Editing a nanobody against a DUF2442 domain-containing protein

The target was a bacterial DUF2442 domain-containing protein: MKFHKVKDVSALSNLRLNIQFTNGTTKIYDVAPLMQRFSVFKILGDEALFRDVKVEQGGYGIVWNDDLDLSCDEL

The starting nanobody, numbered sequentially rather than by an antibody scheme, was: EVQLQASGGGLVQAGGSLRLSCAASRSISTMNKVGWYRQAPGKQRELVASIVRSGELYYPDSVKGRFAISRDNAENTVYLQMNSLKPEDTAVYYCNTSVSFQGRFWGQGTQVTVSS

Computed backbone of the complex, before any changes:
């Protein structure tokens, strides 16, 4: 298994993220399906929380708060 | 949900060593990341070590070379070996895990006190 560290993340419209990886690639990640499948993500319907996404220390994922993240495995 | 139990804290003199343990209620081999954090009074919680599923490790410069994270999948336990301890390492130490599509789970803290 190969994991690419996250270099940068930014929130886009319609519950999407622009994710830049340290290997130079980027990905548009759609969070809406996660909210449909997993209840822990439903709080991201709050736009202020959704837009407050940050790269986790070390670059192994992105984080919204102490309780909610996505790791590189999930991206 | 995942329950985490951090233990192994205590009082130690500067230059000494401690080994912290973080026991998980579920298999750690499926966890995306396990991390150790610390929080000193009046300071923000900071990451001091993490291990991801692939086995890749992360340490901030403040502890690199002195701390070592490891895992024992058979025991569902992640360890933090802390060597060459300094008074500045005094804090409550916490472990956490990121589990696929379930968010993050935190253990209770264990106090580490390093006297000069």
């Amino acid at each position: 298994m190969k994991f690419h560290k996250v270099k940068d993340v930014s929130a886009l419209s319609n519950l999407r993220l622009n994710i830049q990886f340290t290997n130079g690639t980027t990905k548009i990640y759609d969070v809406a399906p996660l909210m449909q499948r997993f209840s822990v993500f439903k709080i991201l319907g709050d736009e202020a929380l959704f837009r407050d996404v940050k790269v986790e220390q070390g670059g192994y994922g992105i984080v919204w708060n102490d309780d909610l993240d996505l790791s590189c495995d999930e991206l | 949900e995942v329950q985490l139990q951090a233990s192994g804290g205590g009082l130690v003199q500067a230059g000494g060593s401690l080994r912290l343990s973080c026991a998980a209620s579920r298999s750690i081999s499926t966890m995306n990341k396990v991390g150790w954090y610390r929080q000193a009074p009046g300071k923000q919680r900071e990451l001091v070590a993490s291990i991801v599923r692939s086995g890749e490790l992360y340490y901030p410069d403040s502890v690199k070379g002195r701390f070592a994270i490891s895992r024992d999948n058979a025991e569902n336990t992640v360890y933090l070996q802390m060597n060459s301890l300094k008074p500045e390492d005094t804090a409550v130490y916490y472990c956490n895990t990121s589990v696929s599509f379930q968010g993050r789970f935190w253990g209770q803290g264990t106090q580490v006190t390093v006297s000069s």

All structures and binding effects described here were predicted by computation, not measured.

The first trial put aspartate in place of Asn32 in the binder's CDR1, and predicted binding was essentially unchanged. Both side chains lay against target Ser71 and hydrogen-bonded to it. The new negative charge was tolerated despite sitting near target Asp73 and Glu74, but the starting design remained the running best.

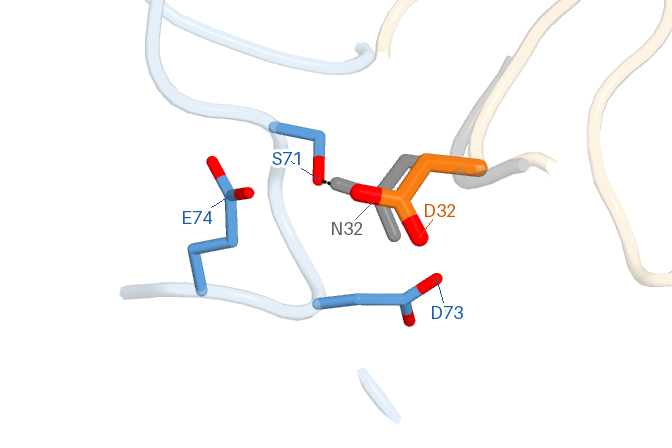
Aspartate in place of Asn32, with the old side chain gray, the new one orange and target Ser71, Asp73 and Glu74 blue. In every panel, a dashed line is a polar contact in that particular model; the text goes by what most predictions agree on, which may be fewer bonds.

Threonine in place of Ser54, in CDR2, made no appreciable difference to the calculation. Either residue only grazed target Phe3, so the extra methyl group apparently found little to do. The edit was not kept.

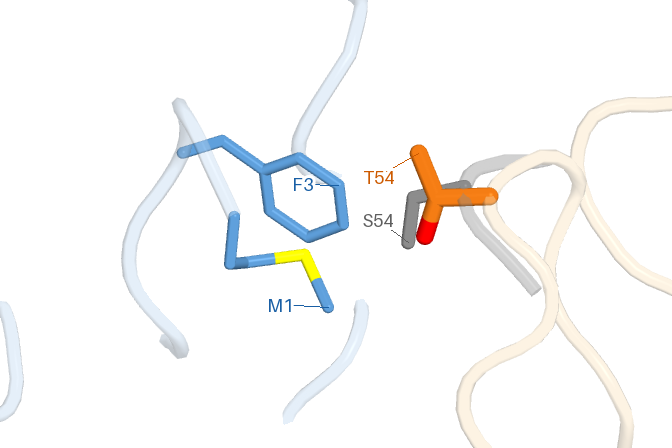
Threonine in place of Ser54, with target Met1 and Phe3.

The next trial combined tyrosine in place of Leu57 and leucine in place of Tyr58, both in CDR2, with methionine in place of Phe101 in CDR3. The set was predicted to weaken binding and was dropped. Leu57 had hardly reached target Tyr60, but Tyr58 had rested on target Gly58, and Phe101 had nestled among target Leu34, Phe38, Phe41, Leu70 and Glu74. The variant could not be placed reliably, and no single edit could be blamed.

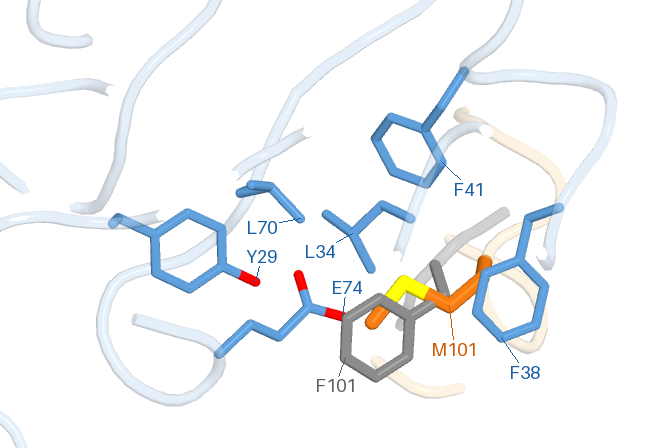
Methionine in place of Phe101, with target Leu34, Phe38, Phe41 and Leu70.

Glutamate in place of Phe101, tried alone, left predicted binding about level with the running best and was not adopted. The backbone hydrogen bond to target Glu74 survived, while packing shrank to target Phe38 alone. Binder Leu47 gained a backbone hydrogen bond to target Gln57, as it had in the first two trials. The phenyl ring's broad hydrophobic contact seemed to matter less than its appearance suggested.

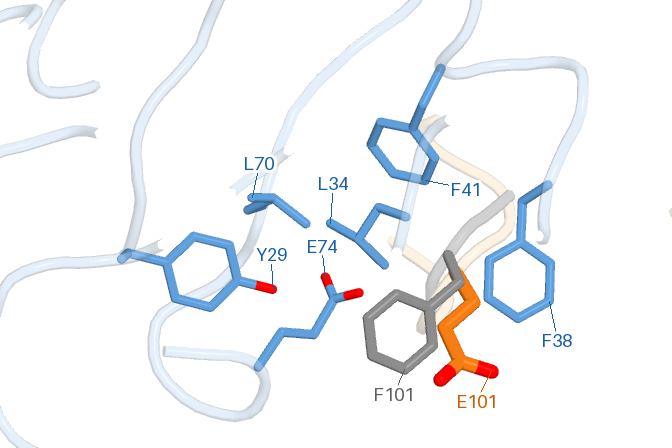
Glutamate in place of Phe101, with target Leu34, Phe38, Phe41 and Glu74.

The calculation was indifferent to phenylalanine in place of Tyr58. The CDR2 ring still lay on target Gly58 and now also met target Tyr60. The hydroxyl looked dispensable, though removing it did not displace the running best.

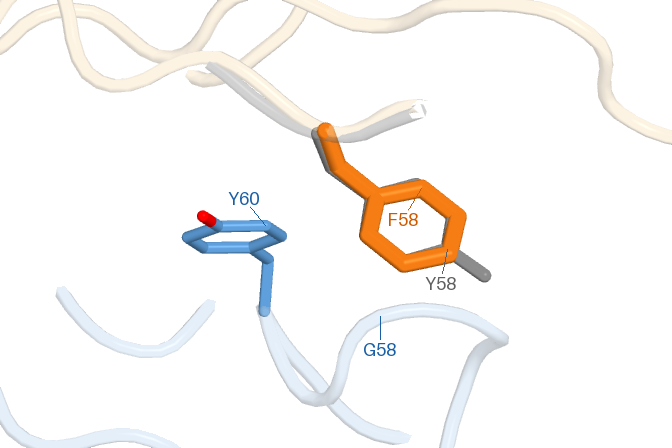
Phenylalanine in place of Tyr58, with target Gly58 and Tyr60.

Lysine in place of Asn32 was disfavored by the calculation. A positive charge near target Asp73 and Glu74 might have seemed attractive, yet no dependable binding geometry emerged. Since asparagine and aspartate both hydrogen-bonded to target Ser71, a short side chain able to make that bond probably mattered more than charge.

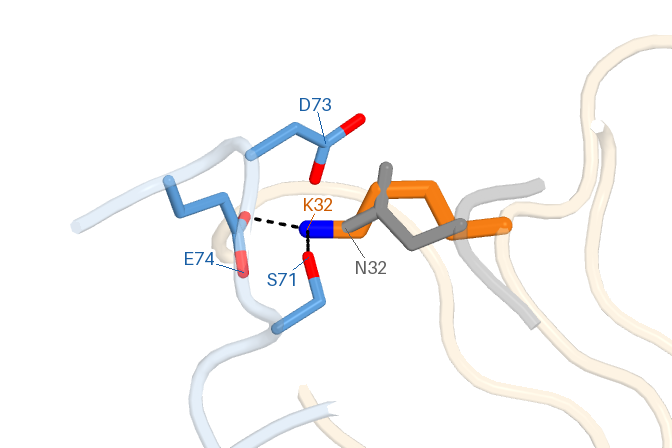
Lysine in place of Asn32, with target Ser71, Asp73 and Glu74.

Aspartate in place of the binder's Glu56 in CDR2 came together with histidine in place of Phe101 and glutamate in place of Gln102 in CDR3. They were predicted to strengthen binding greatly, and all three entered the running best. Asp56 stayed against target Tyr60 without the earlier hydrogen bond. His101 retained only the packing with target Phe38 and the backbone bond to target Glu74, while residue 102 still just brushed target Val40. Elsewhere, binder Arg104 gained contact with target Val63 and a hydrogen bond to the backbone of target Asn65. These contacts did not readily explain so large a gain, and the credit belonged to the set.

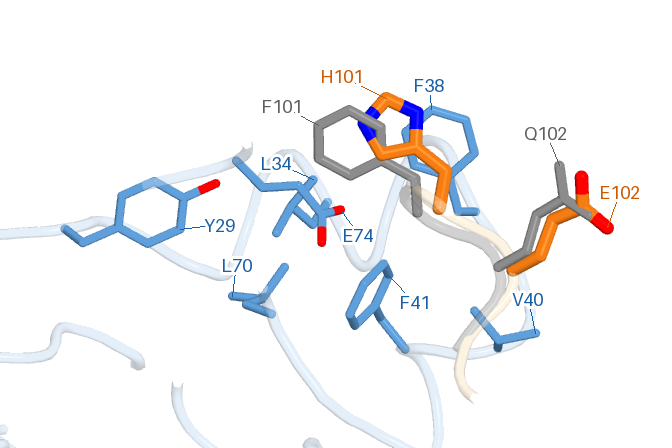
Histidine in place of Phe101 and glutamate in place of Gln102, with target Phe38, Val40 and Glu74.

On this new background, CDR2 received methionine in place of Ser50, alanine in place of Asp56 and asparagine in place of Tyr58, which together were predicted to weaken binding. Met50 and Asn58 both reached target Tyr60, but Ala56 scarcely did, and the aromatic ring covering target Gln57 and Gly58 was gone. Those losses may have outweighed new polar contacts from binder Lys33 and Ser98. The running best stood.

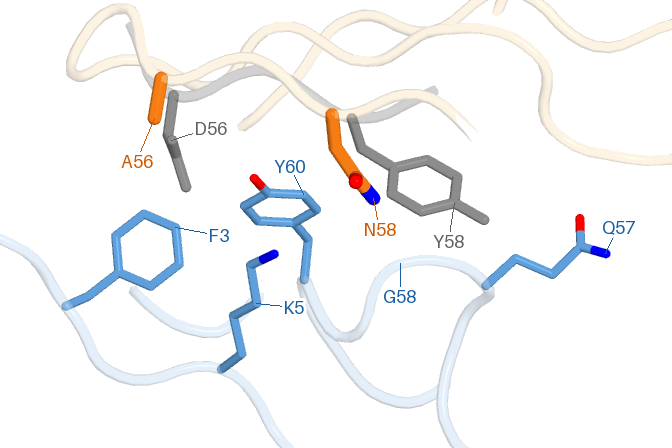
Asparagine in place of Tyr58 and alanine in place of Asp56, with target Gln57, Gly58 and Tyr60.

A CDR3 trial introduced glutamine in place of Ser98, aspartate in place of Glu102 and leucine in place of Gly103. The calculation strongly disfavored it. Ser98 had hydrogen-bonded to target Asp69, whereas the other two had made only glancing contact. Added bulk at 98 or 103 could have disturbed the loop, but without a trustworthy model of the complex that remained a guess.

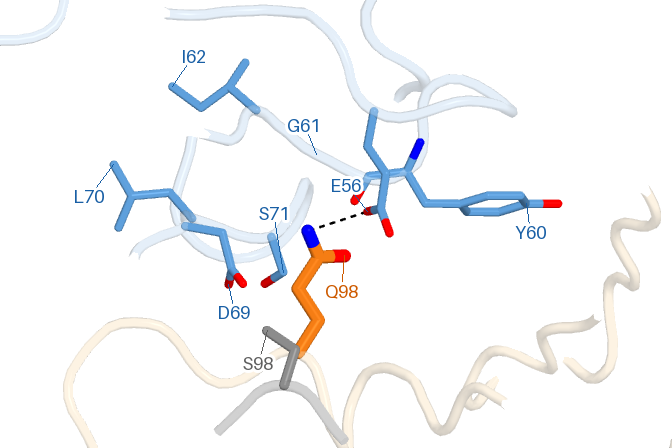
Glutamine in place of Ser98, with target Glu56, Tyr60, Asp69 and Ser71.

Aspartate in place of His101 was predicted to weaken binding severely. Histidine had leaned on target Phe38, with its backbone bonded to target Glu74, and the variant had no well-defined position on the target. Charge alone was an incomplete explanation, since glutamate had been tolerated here. Aspartate may have been too short to reach Phe38, or an acid harder to accommodate now that binder Glu102 stood next door.

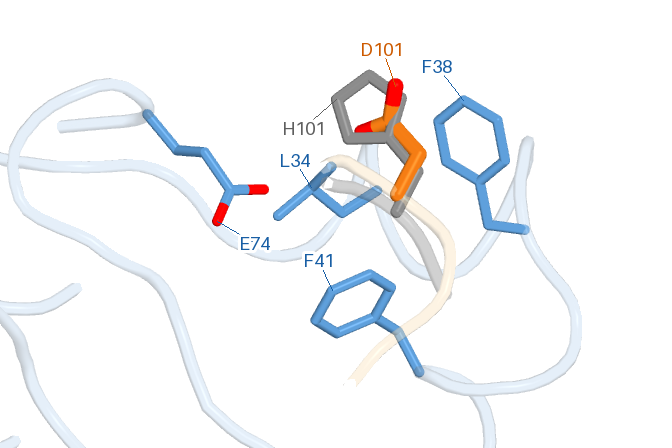
Aspartate in place of His101, with target Leu34, Phe38, Phe41 and Glu74.

Arginine in place of Val52, in CDR2, was heavily disfavored. Valine had presented a compact nonpolar surface to target Tyr60. A long, charged side chain plausibly fitted poorly there, although the resulting complex was too uncertain to show how.

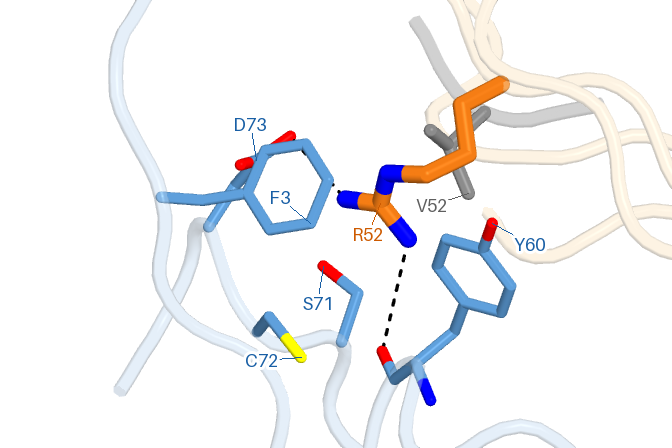
Arginine in place of Val52, with target Phe3, Tyr60 and Asp73.

Tyrosine in place of Ser50, also in CDR2, was predicted to strengthen binding and joined the running best. Serine had only skimmed target Tyr60. The ring lay against target Glu56, Gln57 and Tyr60, and the new residue hydrogen-bonded to the Gln57 backbone, suggesting that it filled underused space. Binder Lys33 and Arg104 gained salt bridges to target Asp69. In exchange, binder Asn32 lost its hydrogen bond to target Ser71, and target Glu74 lost its packing with binder Ser100 and its bond to the His101 backbone.

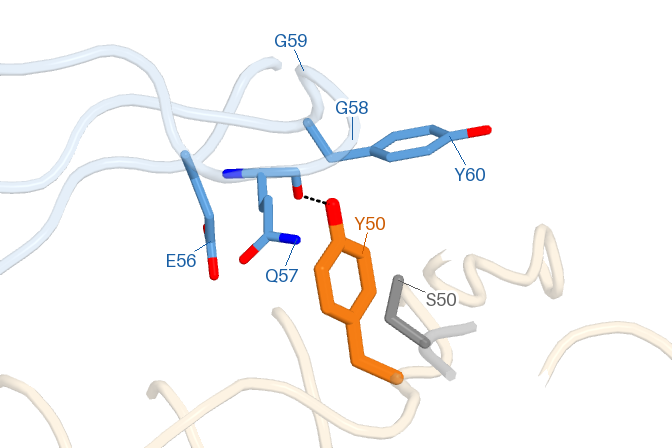
Tyrosine in place of Ser50, with target Glu56, Gln57 and Tyr60.

Serine in place of Asn32, glutamine in place of Tyr50 and asparagine in place of Arg104, one edit in each CDR, were predicted to weaken binding sharply. Ser32 gave up the packing with target Ser71 and a hydrogen bond that Asn32 had by then formed to target Glu74. Gln50 fell almost out of reach of the tyrosine's partners. Asn104 kept the backbone pairing with target Asp67 but traded the salt bridge to target Asp69 for a hydrogen bond. The individual costs could not be separated, and none of the edits was retained.

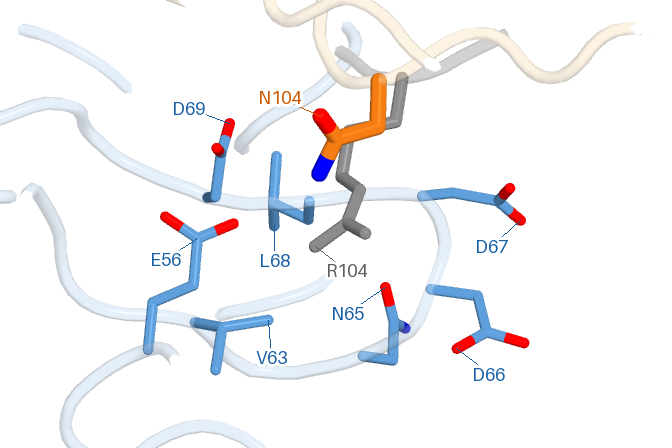
Asparagine in place of Arg104, with target Asp66, Asp67 and Asp69.

With valine in place of Gly103 in CDR3, the design was strongly disfavored. Glycine had lightly touched target Val40 and Asp67, whereas valine made no consistent contact and the binder shifted on the target. The loop may have needed glycine's small size or backbone freedom.

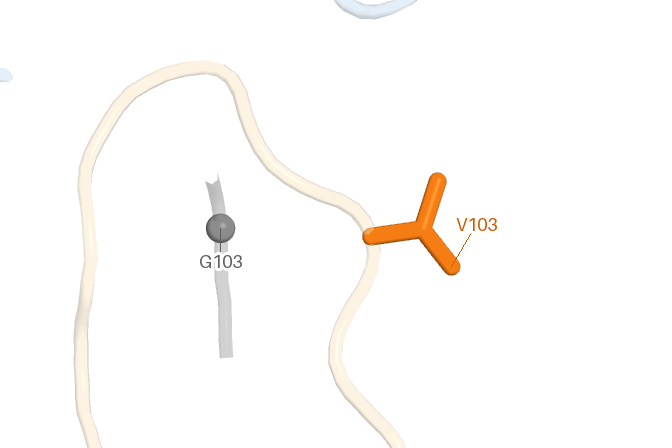
Valine in place of Gly103, with the old binder laid onto the new pose and no target residue close enough to draw.

Valine in place of Arg104, the adjacent CDR3 residue, was favored by the calculation and carried forward. Arginine had lain along target Asp66, Asp67 and Asp69, forming a salt bridge with Asp69. Valine kept only the packing and backbone-to-backbone hydrogen bond with Asp67, so the contacts alone did not explain the gain. A beta-branched residue may have steadied the backbone pairing while binder Lys33 continued to balance Asp69.

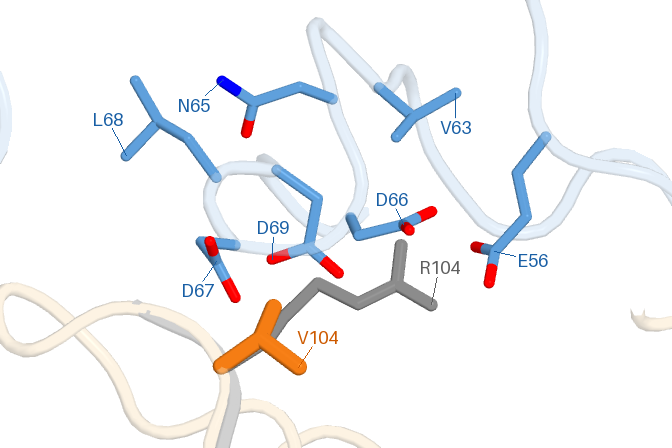
Valine in place of Arg104, with target Asp66, Asp67 and Asp69.

Aspartate in place of Ser54 had little effect on predicted binding, and the running best was unchanged. It made fuller contact with target Phe3 than serine had, but, as with threonine, this CDR2 position seemed to contribute little.

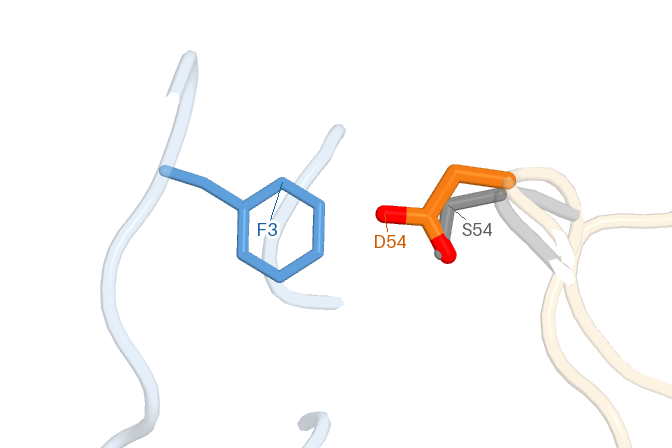
Aspartate in place of Ser54, with target Phe3.

The overall best design carried Tyr50, Asp56, His101, Glu102 and Val104. It was strongly favored over the start, and its interface was predicted with confidence. Its sequence was: EVQLQASGGGLVQAGGSLRLSCAASRSISTMNKVGWYRQAPGKQRELVAYIVRSGDLYYPDSVKGRFAISRDNAENTVYLQMNSLKPEDTAVYYCNTSVSHEGVFWGQGTQVTVSS

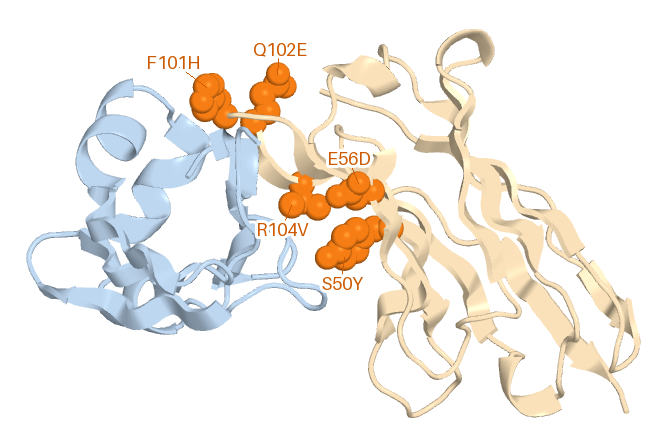
The whole final complex, with the target pale blue, the binder pale orange and side chains that differ from the start as orange spheres.

Taken together, the predictions favored a binder that covered the target loop from Glu56 to Tyr60 with CDR2, using tyrosine at 50, compact valine at 52 and probably an aromatic ring at 58. They favored a short hydrogen-bonding residue at binder position 32 beside target Ser71, glycine at 103, and valine over arginine at 104, with its backbone paired to target Asp67. Binder Lys33, Arg45, Ser98 and Trp106 met the acidic target residues Glu56, Asp66 and Asp69, though none was tested alone. Position 101 appeared to need a side chain reaching target Phe38, with histidine favored only as part of a set with binder Asp56 and Glu102. The predictions argued against lysine at 32, arginine at 52, aspartate at 101 and valine at 103. Acidic as this target surface was, adding positive charge did not strengthen predicted binding at either position where it was tried.